Side-chain preferences of a nanobody designed against an alphaproteobacterial NAD-binding protein

The starting design was a 120-residue nanobody that lay against a largely helical surface of an NAD-binding protein from Alphaproteobacteria. Residues are numbered sequentially along each chain, without an antibody numbering scheme. All structures and changes in binding described here were computed, and none was measured.

Target sequence: MGQMVKVINNLMSVTALSIASEALVLATKAGLDPDILIEIVNSGSGSSNATMTKIPKFVLTRSFDFGFSIGLSAKDIRLCLEESDALGVPMIVGGAVRQLLTVAKSDLGADADLTEIIKPIEDWAGVTVAGGKARG

Starting nanobody: DVQLVESGGGLVQAGGSLGLSCAASGTDISEKRMGWYRQAPGKQREMVATSYADVLSIYADSAKGRFTISRDNAKNTVYLQMNSLKPEDTAVYYCNYRRYTSKGEFEDYWGQGTQVTVSS

Predicted starting complex, target first:
């Protein structure tokens, strides 16, 4: 029961990071300042632990030192989705997140920091998401 | 050691088709990023297609709709099917495997390349 709560929490956490990463790439491609976007999002209903902590601390700074690997996250998400299938709970959004993690793992390797999942998305769009301090 | 061996190149008339193969050894490609690149005389090597495991394939604009990357994981082989070939597709085609080796760094493995020549 504790293991189930952990993998559900991790699925929800990675989902928030995944969609925030895509949104930041979109916003940057559209010419928006990612610092300003995150500030606005955190004042509204789009806020999440990812937009409040992981993004400003590890992504906008480009430090990517959150300390949890893509490989461990991909394993947790796979286990969560296997259990959801066994219990008859279809997971459309979770399935898409698992696919993004598989892509990121194939690109960056299992040991890459989880916050680096933005990097393949950046590559596809041809932009780099960075806060004003990281832009230098 | 990782080795990539391309085959299937040759001379083809414009509008024709050609299938390239890349046999990999020394690594299991099933969960890896594999790709096809090309280099025309006097130009930089450029991405043609990238396959991320069996989940996603990304193509250069010049290849979209004409080329298809695929893989047979049981044979540890990557393919590039090239249709509607144009003279501008003339190049040496290289199979690629990219491997993460340390913090923020990765290594590219290349085959020896296979020549594709498209005559007008």
């Amino acid at each position: 029961m504790g293991q189930m709560v952990k993998v559900i929490n991790n699925l929800m956490s990675v989902t928030a990071l995944s969609i925030a990463s895509e949104a930041l790439v979109l916003a940057t491609k559209a010419g928006l300042d990612p610092d300003i976007l995150i500030e606005i999002v955190n004042s509204g209903s789009g806020s999440s632990n990812a937009t409040m902590t992981k993004i400003p601390k590890f992504v906008l700074t480009r430090s990517f030192d959150f300390g949890f690997s893509i490989g461990l996250s991909a394993k947790d998400i796979r286990l969560c989705l296997e259990e959801s299938d066994a219990l008859g709970v279809p997971m459309i959004v979770g399935g898409a997140v698992r696919q993004l993690l598989t892509v990121a793992k194939s690109d960056l390797g299992a040991d890459a920091d989880l916050t680096e999942i933005i990097k393949p998305i950046e590559d596809w769009a041809g932009v780099t998401v960075a806060g004003g301090k990281a832009r230098g | 050691d990782v080795q990539l061996v391309e085959s299937g190149g040759g001379l083809v008339q414009a509008g024709g088709s050609l299938g390239l193969s890349c046999a990999a050894s020394g690594t299991d490609i099933s969960e890896k990023r594999m790709g096809w690149y090309r280099q025309a005389p006097g130009k930089q090597r450029e991405m043609v297609a990238t396959s991320y495991a069996d989940v996603l394939s990304i193509y250069a604009d010049s290849a979209k709709g004409r080329f298809t990357i695929s893989r047979d994981n049981a044979k540890n082989t990557v393919y590039l099917q090239m249709n509607s070939l144009k003279p501008e597709d003339t190049a040496v085609y290289y199979c690629n495997y990219r491997r993460y080796t340390s913090k923020g760094e990765f290594e590219d493995y290349w085959g020896q390349g296979t020549q594709v020549t498209v005559s007008s």

In CDR2 of the nanobody, Y52, L56 and I58 gathered around target W124, to which Y52 also hydrogen-bonded. Y52 and L56 touched target V103 as well, and V55 rested against target Q99, T102 and V103. In CDR1, E31 and R33 formed salt bridges with target K105 and D107, respectively. From CDR3, Y100 leaned on target L108 and hydrogen-bonded to target E116. All substitutions were made in the nanobody, and each variant was built on and compared with the running best, initially this design.

The first variant combined Y52I, L56G and Y100F, and its predicted binding was much weaker. It could not be placed on the target with confidence. The substitutions removed the groups that had hydrogen-bonded to target W124 and E116, along with a leucine covering V103 and W124, and any of these losses may have contributed.

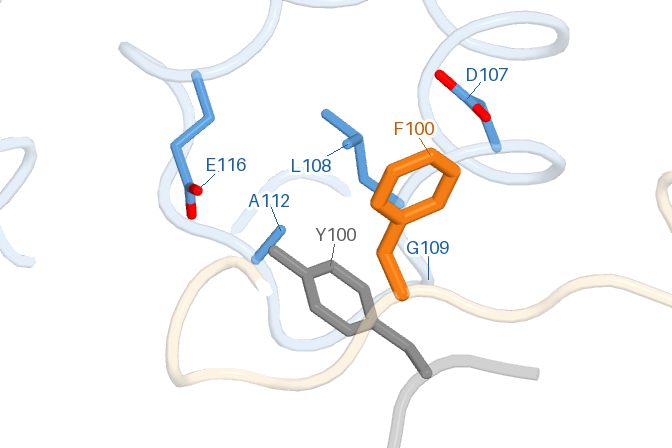
Y100F is overlaid on the earlier pose near target L108 and E116, with the old side chain gray, the new one orange and the target's residues blue. The close-ups each come from a single predicted structure, whose polar contacts are dashed; the discussion ignores those that don't recur across predictions.

K32Y, A53N and V55R together greatly reduced predicted binding and left the pose uncertain. Nanobody K32 and A53 had only grazed the target, whereas V55 had fitted against Q99, T102 and V103. A long, charged arginine may have suited that partly nonpolar spot poorly, although its effect was not isolated.

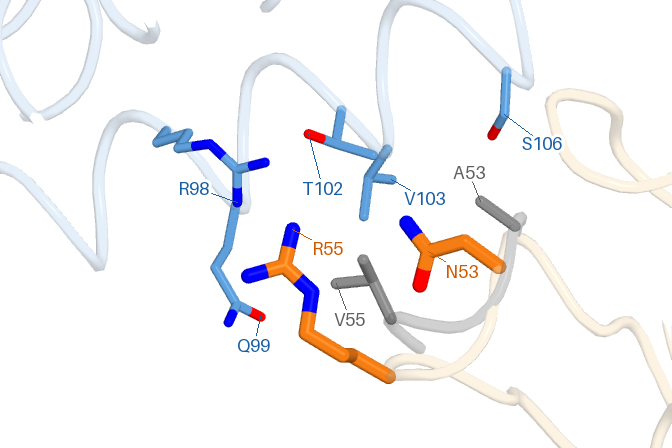
V55R and A53N are overlaid on the earlier pose beside target Q99, T102, V103 and S106.

The calculation strongly disfavored V55D with L56A, for which no reliable pose emerged. Both original side chains had touched target V103. Placing a carboxylate there while shortening its neighbor plausibly deprived the patch of hydrophobic cover.

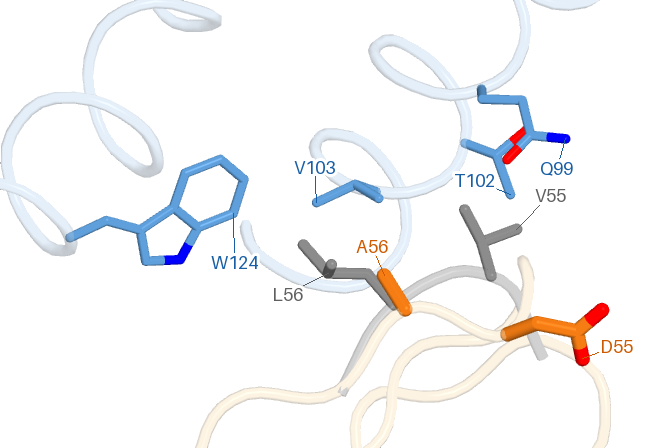
V55D and L56A are overlaid on the earlier pose near target V103 and W124.

With L56F and Y100R, predicted binding was stronger. F56 met target V103 and W124 as the leucine had, but offered a broader nonpolar face. R100 stayed against target L108 and replaced the hydrogen bond to E116 with a salt bridge. These changes apparently outweighed its proximity to the positive target K119 and the loss of contact between nanobody V55 and target V103. This variant became the running best.

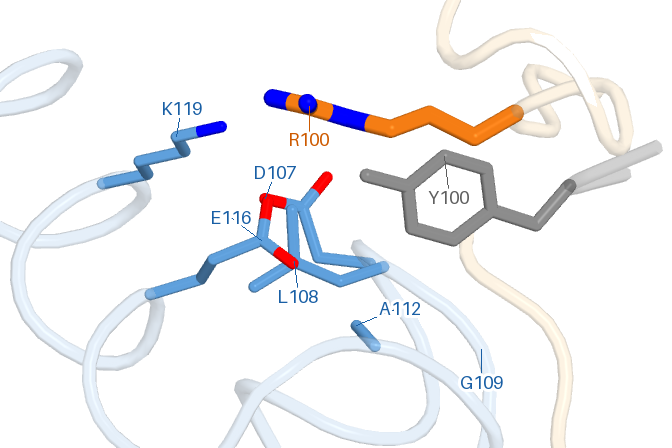
Y100R is shown among target L108, E116 and K119.

Adding K32S and I58F improved predicted binding, and both were carried forward. Position 32 still only brushed target S106, while F58 took over the contact with W124, where an aromatic ring may have fitted the indole better. CDR3 also gained contacts: R100 reached target A112 and hydrogen-bonded to the backbone of L108, and nanobody F106 settled against L108.

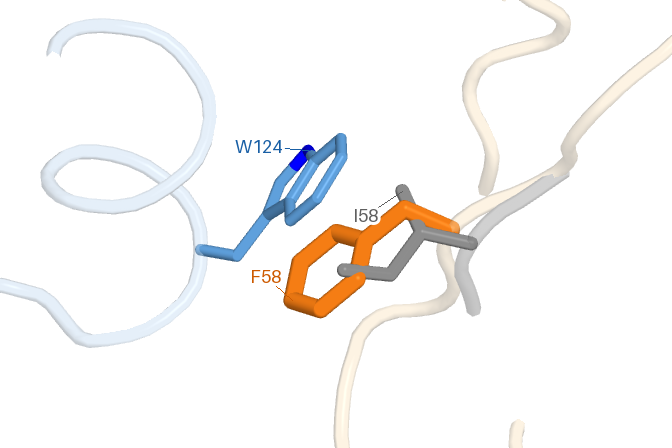
I58F is shown beside target W124.

E31N and F106R were together predicted to destabilize the complex. N31 gave up the salt bridge to target K105 and merely skimmed S106. R106 formed a salt bridge with target D123 but lacked the phenylalanine's contact with L108, so the new charge pair seemingly failed to repay the losses.

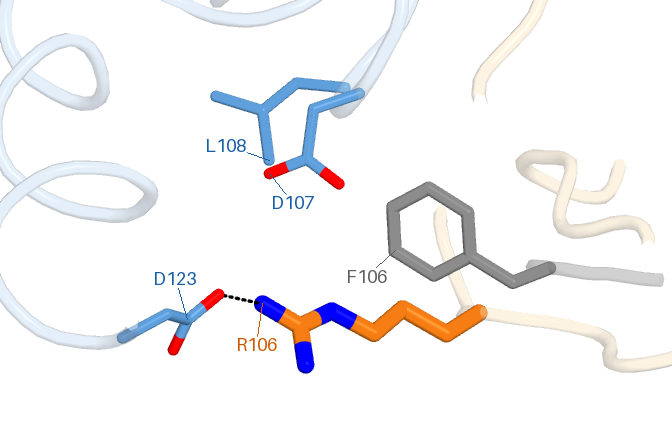
F106R is shown near target D107, L108 and D123.

When F106R was combined with S32R and G104H, predicted binding was stronger. Here R106 paired with both target D107 and D123 while lying against L108, using its charged tip and its aliphatic stem alike. R32 and H104 made only glancing contact, with target S106 and R62, respectively. Elsewhere, nanobody R98 gained a salt bridge to target D123, and R33 and K103 gained backbone hydrogen bonds with target S106 and K119, although R100 lost its bond to the L108 backbone. The value of F106R therefore seemed to depend on its context. All three substitutions entered the running best.

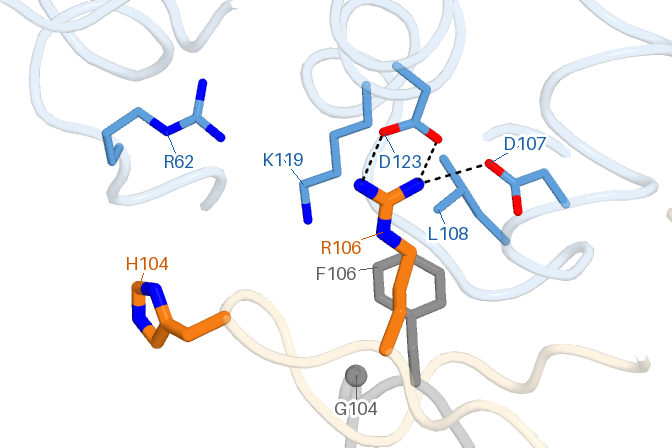
F106R and G104H are shown near target R62, D107, L108 and D123, with the previous binder overlaid on the new pose.

Predicted binding fell sharply with R33Y and F56S. Y33 preserved the backbone bond to target S106 and still touched D107, but could not form the salt bridge, a role that nanobody R98 picked up. S56 hydrogen-bonded to target Q99 and no longer covered V103 and W124. Nanobody V55 and K103 also lost backbone hydrogen bonds. The new polar contacts appeared to be poor compensation.

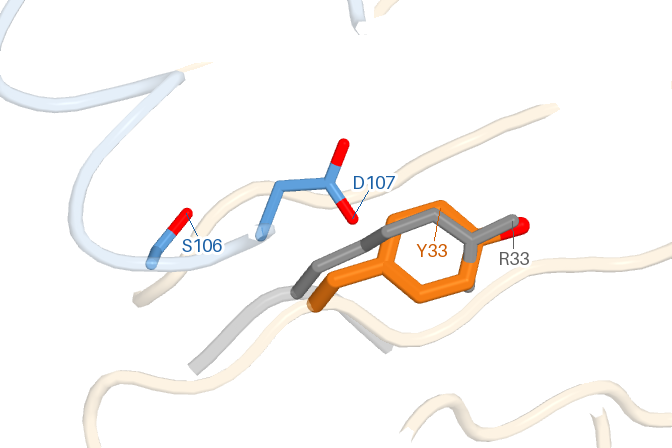
R33Y is shown beside target S106 and D107.

The variant carrying Y52R, F58I and R106H was strongly disfavored, and its placement was unreliable. It removed two aromatic rings from around target W124, together with the arginine that had spanned D107 and D123. Both the nonpolar and the charged parts of the interface probably suffered.

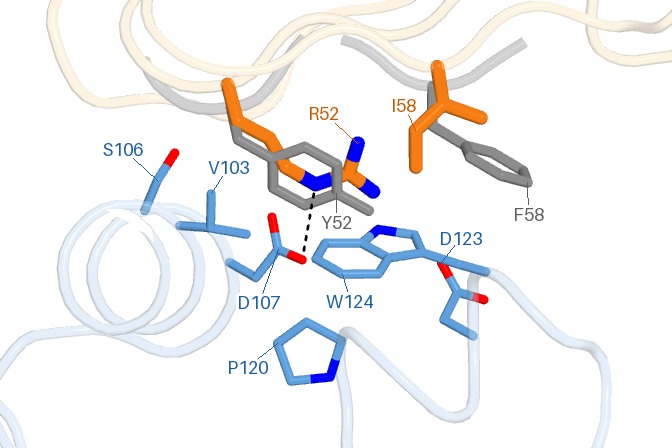
Y52R and F58I are shown near target V103, D107 and W124.

R100E, S102D and R106K reduced predicted binding. E100 kept the contact with target L108 and paired with K119, but brought a negative charge close to E116 and no longer reached A112. K106 retained the salt bridge to target D123 while losing D107 and L108, and position 102 remained without a lasting contact. A new hydrogen bond from nanobody H104 to target E116 was accompanied by loss of the backbone bond from K103 to target K119. The result was consistent with E116 being the more useful partner for position 100.

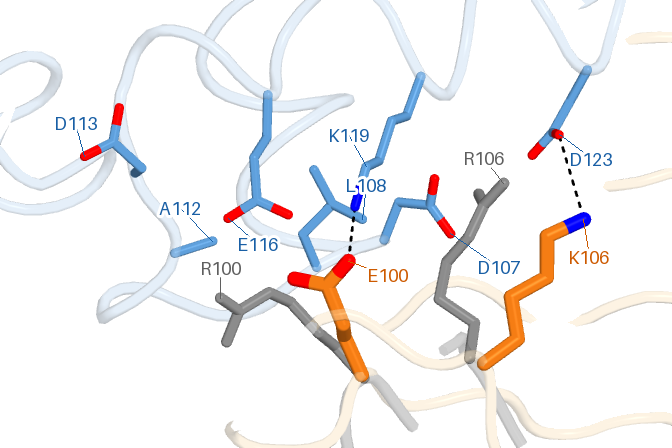
R100E and R106K are shown among target D107, L108, E116, K119 and D123.

For E31R, F58P and K103Y, predicted binding was far weaker. Position 31, by then only lightly engaged, remained so, and P58 still touched target W124. Like the lysine, Y103 contacted target F64 and bonded to its backbone; it also reached D65 and D113 but lost the bond to K119. These contacts did not readily explain so large a decline, though proline may have strained the nanobody's backbone.

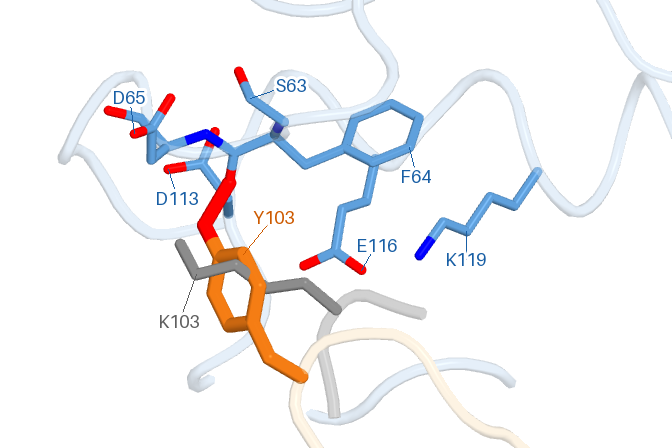
K103Y is shown near target F64, D65, D113 and K119.

V55Q, F58E and R100K were predicted to destabilize the complex substantially. Q55 still touched target T102 but lacked the backbone hydrogen bond to Q99. K100 kept the salt bridge to target E116 and the contacts with L108 and A112. E58 set a carboxylate against target W124 in place of an aromatic ring, perhaps the costliest of the changes.

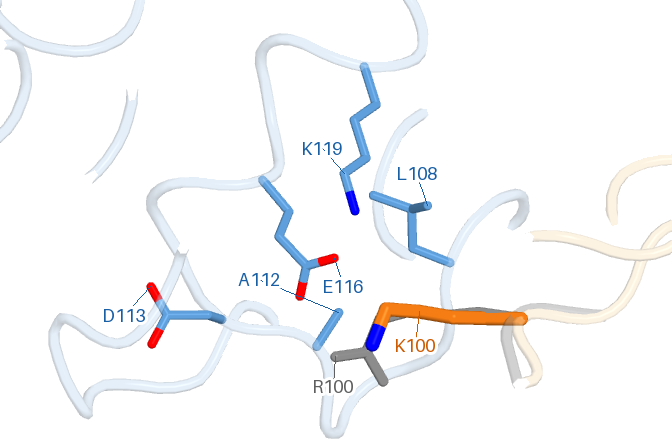
R100K is shown beside target L108, A112 and E116.

Combining R33L, A53Q and R100N greatly reduced predicted binding, with no dependable pose. Neutral residues replaced the arginines that had paired with target D107 and E116, which was a likely cause. Glutamine also added bulk where alanine had just reached target S106.

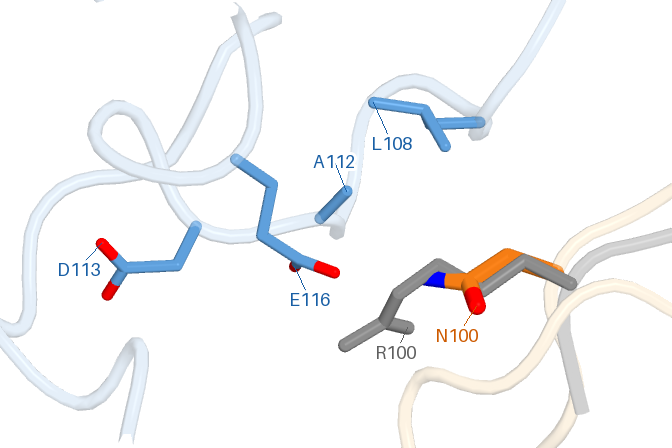
R100N is shown near target L108, A112 and E116.

Predicted binding was weaker with K103R and R106A. R103 kept the hydrogen bond to the backbone of target F64, but neither the close fit against that residue nor the bond to K119. A106 was too short to hold any of the arginine's contacts with target D107, L108 and D123.

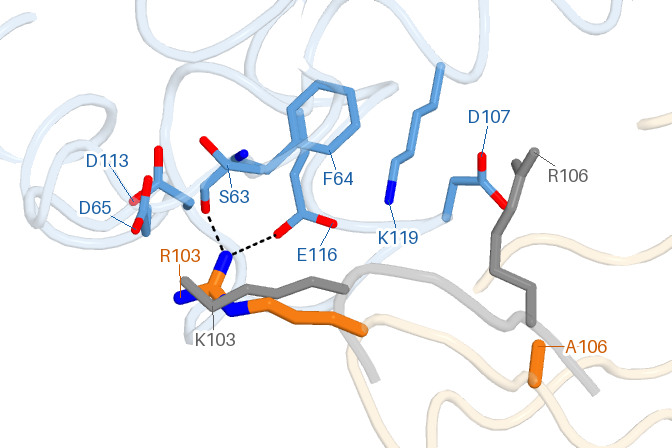
K103R and R106A are shown with target F64, D107 and K119.

The calculation disfavored F56L, F58I and H104G, which restored three starting residues. L56 still met target V103 and W124, but I58 now scarcely reached W124. G104 lost the faint contact with target R62, and nanobody K103 lost its backbone bond to target K119. This agreed with a preference for larger aromatic side chains around W124, without isolating either position.

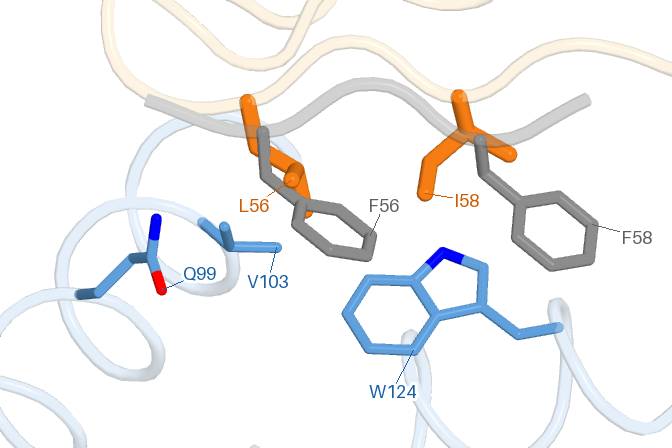
F56L and F58I are shown beside target V103 and W124.

R32S, R33P and F56L made predicted binding much weaker and the pose doubtful. S32 and L56 had each appeared in well-placed designs, so suspicion fell on proline. It could not pair with target D107, and its ring may have disrupted the backbone hydrogen bond to S106.

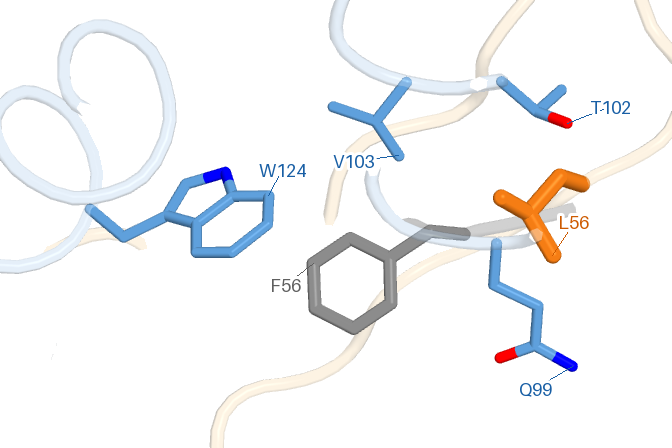
F56L is shown near target V103 and W124.

With S102D and R106Y, predicted binding was essentially unchanged, and the running best was retained. D102, like the serine, had no persistent contact. Y106 lost the salt bridges but lay against target D107 and L108 and hydrogen-bonded to D107. Nanobody R98 gained a salt bridge to D107, and K103 bonded to the backbone of target S63, which may have made up the difference.

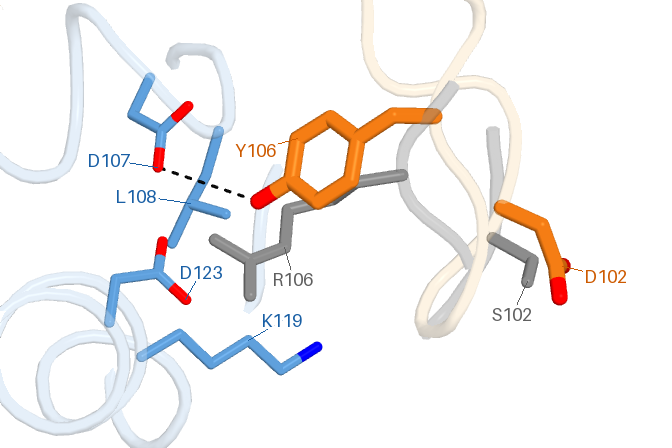
R106Y and S102D are shown with target D107, L108 and D123.

The best design overall differed from the start by K32R, L56F, I58F, Y100R, G104H and F106R. Its predicted binding was far stronger, and its interface was modelled with confidence.

Final nanobody: DVQLVESGGGLVQAGGSLGLSCAASGTDISERRMGWYRQAPGKQREMVATSYADVFSFYADSAKGRFTISRDNAKNTVYLQMNSLKPEDTAVYYCNYRRRTSKHEREDYWGQGTQVTVSS

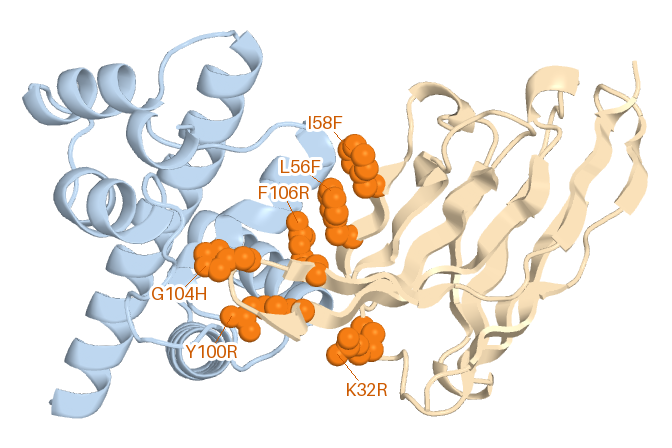
The final complex is shown with the target pale blue, the nanobody pale orange and the side chains that differ from the start as orange spheres.

Because the substitutions came in groups, preferences at single positions remained inferences. The predictions favored aromatic nanobody residues at 52, 56 and 58 around target V103 and W124, with the tyrosine at 52 supplying a hydrogen bond and a compact valine at 55 beside target T102. They also favored positive charge facing the target's acidic residues: R33 at D107, R98 at D123 and R100 at E116, with K103 lying against target F64. Position 106 appeared to need a large side chain reaching both target D107 and L108, which arginine or tyrosine could provide. Nanobody positions 32, 102 and 104 made little direct contact. The predictions argued against small or charged residues on the V103 and W124 patch, neutral or acidic replacements for R33 and R100, and proline at 33 or 58.